The target is a bacterial protein containing a GIY-YIG domain, a fold common among nucleases; the sequence used here may be just one domain of it. Its site is an exposed, tyrosine-rich strand edge flanked by helices.

Target sequence: MHYVYVIRDEEELYIGRTSNLRARIKSHNEGRNRSTKGHQWELIYYEAYKSPEDALKRENQLKKHGNAKRWLKERIMHSLQEDV

The starting binder is a 94-residue minibinder: MEDALDIIDRFLENNDFDNASFYLTSPKTMTIENGDIDWKAFVSTLRKNGYSISKLKSPYTLTMESSDGIIINLELPEGGEDFDAILEDDEDFQ

A model of the two together, with the target as the first chain:
């Protein structure tokens, strides 16, 4: 499996790609990744792909300022409303 | 939630699908929204891993809960198969 994921610390988002979602999230929270070190990260969204190429394309879309990143924020905000 | 991620990873590795989207609204609550997962097989997989059905919110929305309090909401696309059809072999829904 190839995952595109979004983790959050307060107001900051980090978007990544991995083949092992659980291990990657654990690594972020144990401070093993310098770009995310010193934060407590919460997984809030992920997508699953069988194709590594599709996952790469999707990761790039979400990281850019544009329609895909705005779409994702709107989807996440809507889901958080449903949780209440 | 880590156990749920492992269960889902194993299911996806062993089953065909085009895509799947997973929303985590809290550390203990996940919502799965997808049009092409084998939902009958997925519900069966969750039940084999200690999840039980706690709520039928609608024909297209099912809530499952683990003994540890992890909540998984399954949201089927409208117009397709519904949970009444998916769960017809399960007497616990009566």

The binder's first strand (A20 to T25) pairs with target residues I44 to A48 and reaches toward R75 and S79 on a target helix. Its first helix lies against target M1, Y3, R22, L43 and Y46. All structures and changes in binding described here are computational predictions, not measurements. Each trial makes swaps in the binder and is compared with the reference, the best design up to that point.

Trial 1 is L24I+T25N. L24 packs against target L43, I44 and Y46 and pairs its backbone with I44, while T25 contacts target S79 and L80 and hydrogen-bonds to D83. Predicted affinity increases, and this becomes the reference. I24 keeps the L43 and I44 contacts but leaves Y46, N25 only grazes S79 and L80, and binder F17 gains target Y49. Isoleucine's preference for strands may help, though the swaps are not separated.

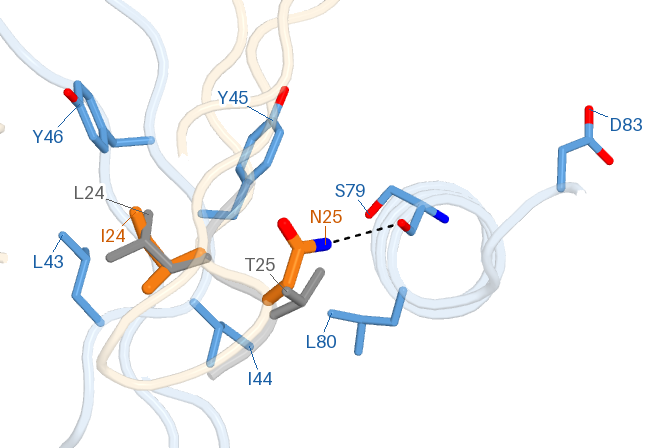
L24I+T25N near target L43, I44, Y46, S79 and D83, with old side chains gray, new ones orange and target residues blue. In every panel, a dashed line is a polar contact in that particular model; the description keeps to bonds found in a majority of the models.

Trial 2 is L12E+F22Y+E33L. L12 touches target M1 and makes a backbone hydrogen bond to K50, F22 pairs with and rests on target Y46, and E33 forms a salt bridge with target R75. Predicted binding is greatly reduced. No reliable complex emerges; adding polarity at two nonpolar contacts and removing a charge pair could each contribute.

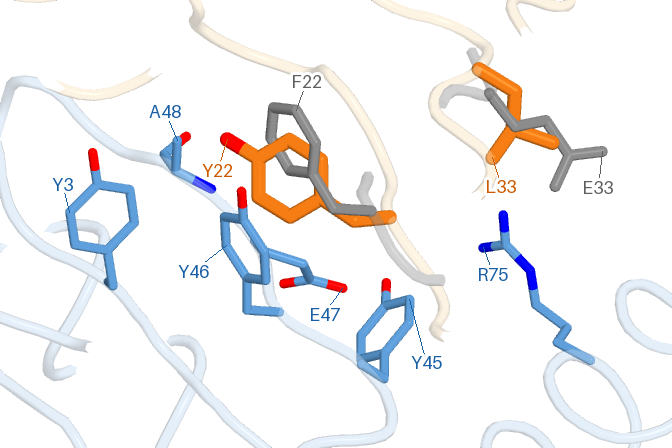
F22Y and E33L overlaid on the reference pose, near target Y46 and R75.

Trial 3 is D9N+N19K. D9 lies against target Y3 and hydrogen-bonds to it, and N19 has no lasting contact. Predicted binding is essentially unchanged, so the reference stays. N9 keeps the hydrogen bond, suggesting that it needs no charge, and K19 reaches target Y49 with no net benefit.

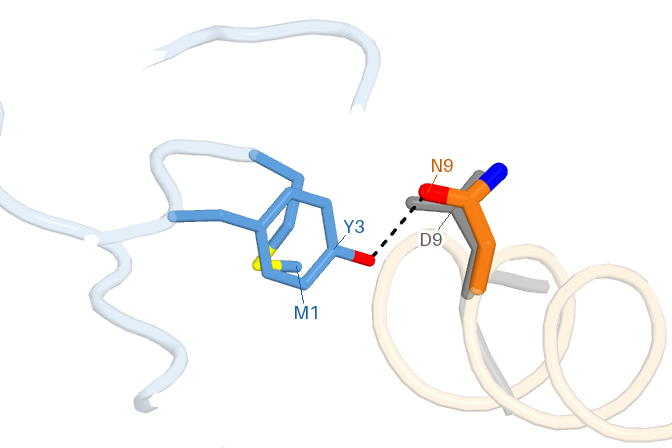
D9N beside target M1 and Y3.

Trial 4 is D6Y+I8F+A20Y. D6 forms a salt bridge with target R22, I8 brushes target Y46, and A20 lightly touches target Y46, E47 and A48. The combination is predicted to be severely damaging. The binder has no dependable placement, perhaps because three new rings crowd the interface or the fold while the salt bridge is lost.

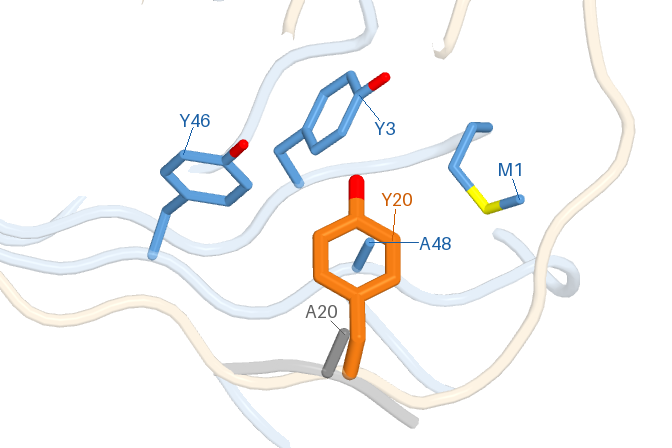
A20Y among target M1, Y3, Y46 and A48.

Trial 5 is L5K+F17V+F22M. L5 sits against target L43 and Y46, F17 covers target M1, A48, Y49 and K50, and F22 lies along target Y46. Predicted affinity decreases sharply, and the binding mode becomes uncertain. A charge on a nonpolar patch and the loss of two rings are all plausible causes.

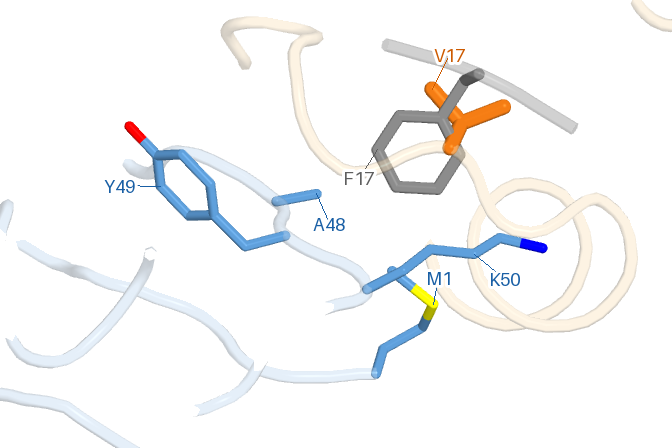
F17V overlaid on the reference pose, near target M1, A48, Y49 and K50.

Trial 6 is D18S+F22I+Y23F. D18 has no steady partner, F22 lies along target Y46, and Y23 packs on target Y45, R75, I76 and S79, hydrogen-bonding to R75. Predicted binding is improved, and all three swaps carry forward. I22 and F23 keep their predecessors' packing, so the hydroxyl's bond to R75 appears dispensable. S18 skims target A48 to K50, binder N19 gains target Y49, and binder E13 adds a backbone hydrogen bond to target K50. A better-seated strand and loop may explain the gain.

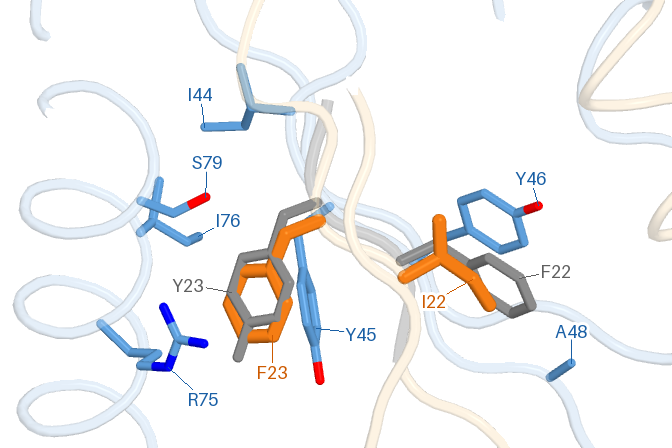
Y23F and F22I with target Y45, Y46, R75, I76 and S79.

Trial 7 is F17L+A20S+E33K. F17 covers target M1 and A48 to K50, A20 pairs with the backbone of target A48, and E33 is the salt-bridge partner of target R75. Predicted binding is heavily reduced. No trustworthy arrangement is found. Lysine could repel R75 and leucine may cover less than the ring did, but neither is tested alone.

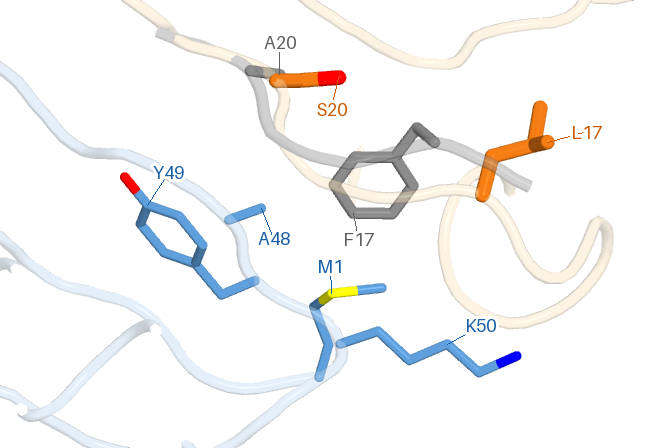
F17L and A20S near target M1, A48, Y49 and K50.

Trial 8 is I22W+N25H+E75L. I22 lies along target Y46, N25 now hydrogen-bonds to the side chain and backbone of target S79, and binder E75 has no regular contact. Predicted affinity decreases steeply, leaving no well-defined complex. Tryptophan may be too bulky beside Y46, or histidine may disturb the bonds to S79.

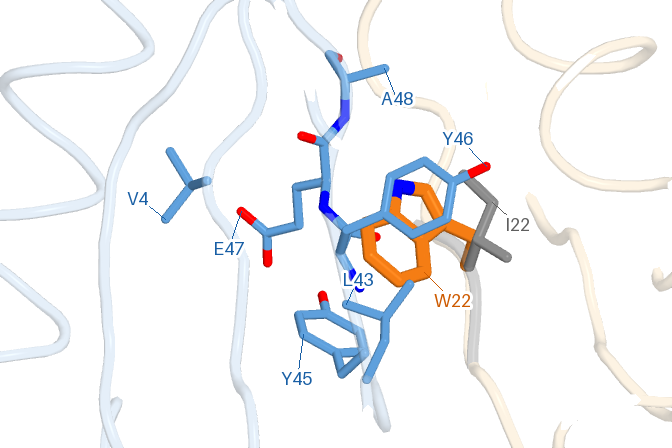
I22W overlaid on the reference pose, near target L43, Y45 and Y46.

Trial 9 is E75P, at a binder strand position with no steady target contact. The swap is predicted to be tolerated, though it is not kept. P75 also makes no lasting contact, which probably explains the neutral result.

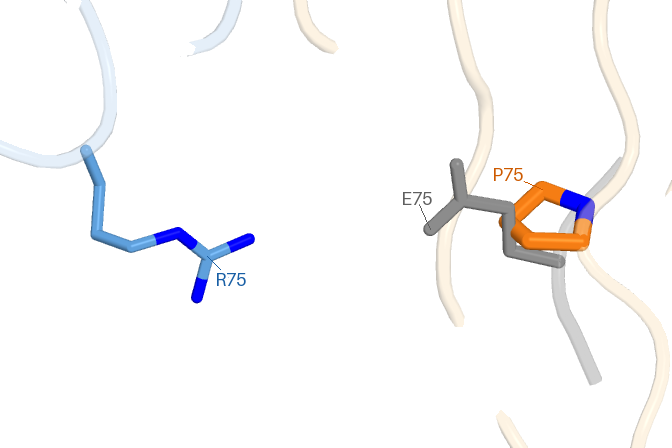
Binder E75P, shown with target R75.

Trial 10 is N14V+A20V+F23D. N14 grazes target K50, A20 pairs with target A48, and F23 rests on target Y45, R75, I76 and S79. Predicted binding is reduced. V14 leaves K50 and V20 keeps the pairing. D23 retains Y45 and forms a salt bridge with R75 but gives up I76 and S79. Binder S18 gains a backbone bond to target K50, while the first helix loses contacts with target M1, R22 and K50. The new charge pair may be a poor substitute for the ring's packing.

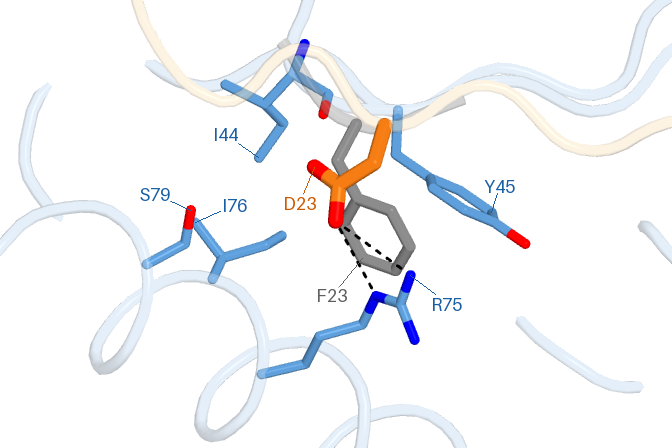
F23D with target Y45, R75, I76 and S79.

Trial 11 is L5Q, replacing the helix residue that packs against target L43 and Y46. This single swap is predicted to be highly damaging. The binder no longer docks convincingly. A polar amide probably cannot replace leucine on this hydrophobic patch, which also casts suspicion on L5K in trial 5.

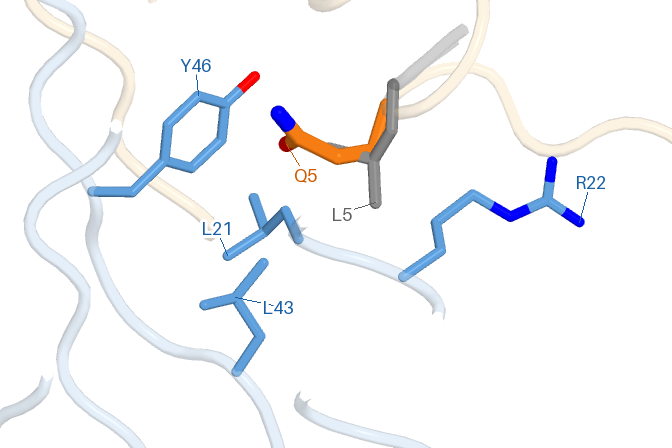
L5Q overlaid on the reference pose, near target L21, R22, L43 and Y46.

Trial 12 is T63R, in the binder's fourth strand, where T63 has no consistent target partner. Predicted affinity increases, making this the reference. R63 has no steady partner either, and binder N25 loses its hydrogen bond to the side chain of target S79. The contacts do not explain the gain.

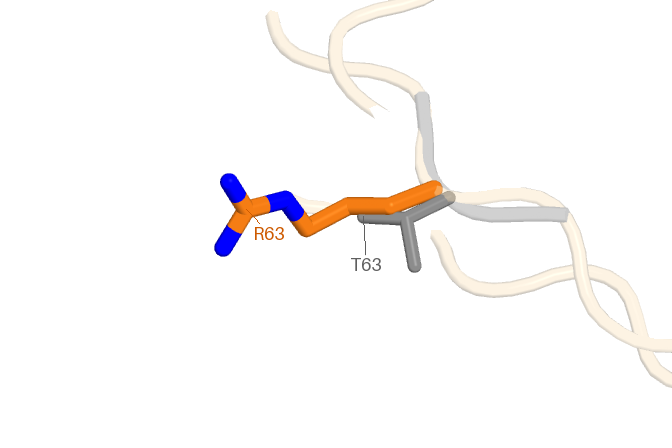
T63R, with no target residue close enough to draw.

Trial 13 is D9N+N15S+N19Q. D9 hydrogen-bonds to target Y3, N15 makes a backbone hydrogen bond to target K50, and N19 touches target Y49. The set is predicted to be advantageous and is carried forward. N9 packs on Y3 and Y46 and now hydrogen-bonds to Y46, while S15 and Q19 keep the old contacts. Binder L5, D6 and L12 lose packing on target L43, R22 and M1, respectively, and binder E75 comes near the like-charged target E82. A neutral amide may fit better between the tyrosines, but D9N brings no gain in trial 3, so its partners or the changed background may matter.

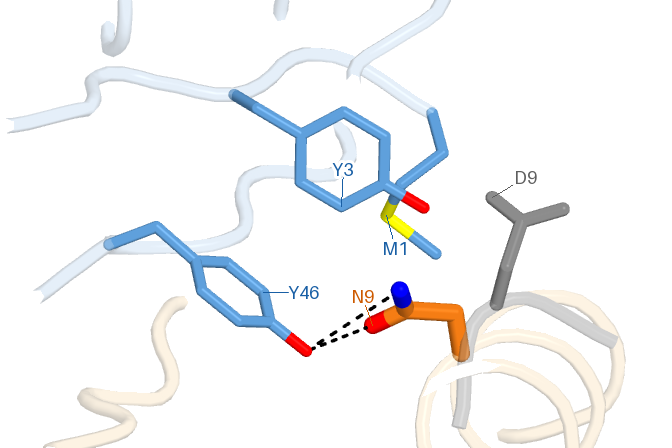
D9N with target M1, Y3 and Y46.

Trial 14 is S21N. S21 sits against target Y45 and hydrogen-bonds to it. Predicted affinity decreases. N21 still touches the ring but loses the bond, suggesting that serine's short reach places its hydroxyl well.

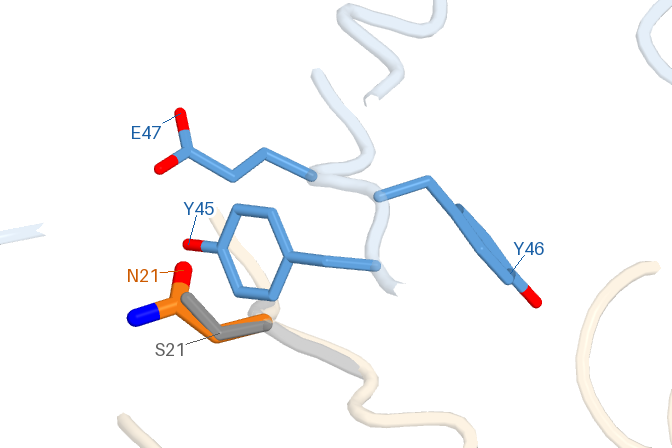
S21N beside target Y45, Y46 and E47.

Trial 15 is E13Y+R63I. E13 packs on target M1 and makes a backbone hydrogen bond to K50, and R63 just brushes target V84. Predicted binding is reduced. Y13 keeps both contacts, and I63 has no steady partner. Losing the arginine that helps in trial 12 is a possible cause, though the tyrosine cannot be excluded.

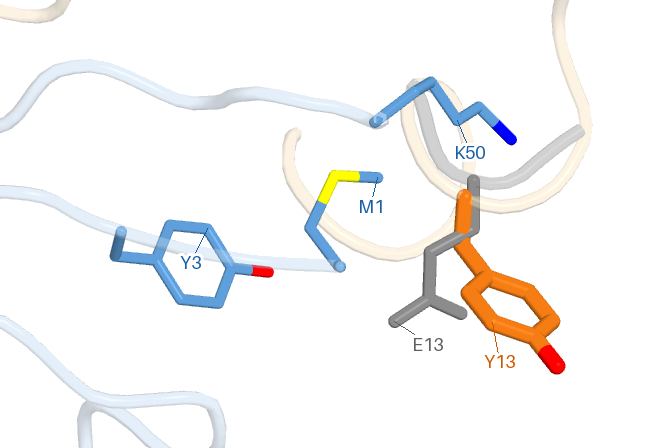
E13Y near target M1, Y3 and K50.

Trial 16 is E13K, again at the residue touching target M1 and K50. Predicted binding is about the same, and the reference stands. K13 leaves M1 but keeps the bond to K50, which uses the binder's backbone and so probably survives charge reversal.

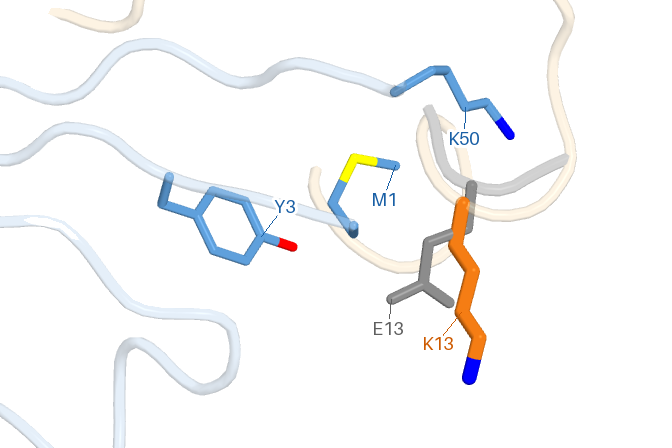
E13K near target M1, Y3 and K50.

Trial 17 is I22L. I22 packs on target Y46 and pairs with its backbone. The swap is predicted to be damaging. L22 keeps both interactions and binder L12 regains target M1, so the contacts offer no explanation. Isoleucine's beta-branched shape may hold the strand better.

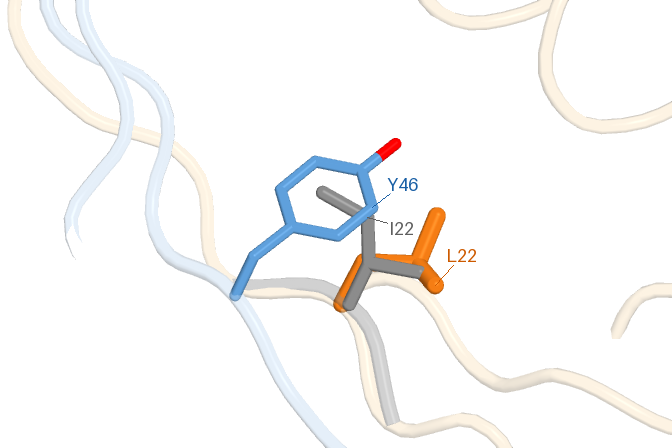
I22L beside target Y46.

The best design overall comes from trial 13 and carries D9N+N15S+D18S+N19Q+F22I+Y23F+L24I+T25N+T63R. Its predicted binding is greatly improved over the start, and its interface is modelled with confidence.

Final sequence: MEDALDIINRFLENSDFSQASIFINSPKTMTIENGDIDWKAFVSTLRKNGYSISKLKSPYTLRMESSDGIIINLELPEGGEDFDAILEDDEDFQ

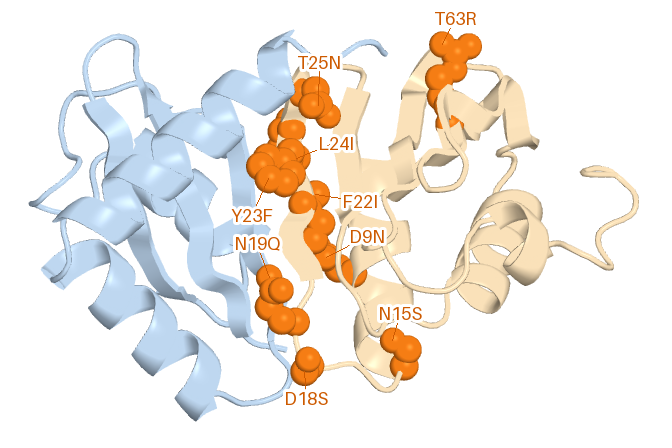
The final complex, with the target pale blue, the binder pale orange and side chains that differ from the start as orange spheres.

The predictions favor a binder that pairs its backbone with target I44, Y46 and A48 and covers the neighboring side chains. On the binder's strand, that means a small hydroxyl at 21 for target Y45, isoleucine over leucine at 22 for target Y46, and a nonpolar residue at 24 for target L43 and I44. The best designs also put a ring at 23 against target Y45, R75, I76 and S79. In the binder's helix, position 5 needs a hydrophobic side chain against target Y46, while asparagine at 9 suits target Y3 and Y46. Binder 13 accepts either charge, and binder 75 tolerates proline. R63 is favored for reasons that remain unclear.

Binder F17 over target M1, A48 and K50, and the acids D6 and E33 facing target R22 and R75, appear worth keeping, although they are changed only in combinations. The clearest things to avoid are a polar residue at binder position 5, asparagine at 21 and leucine at 22. With less certainty, the predictions also disfavor bulky additions at 20 and 22 and trading the ring at 23 for a charge.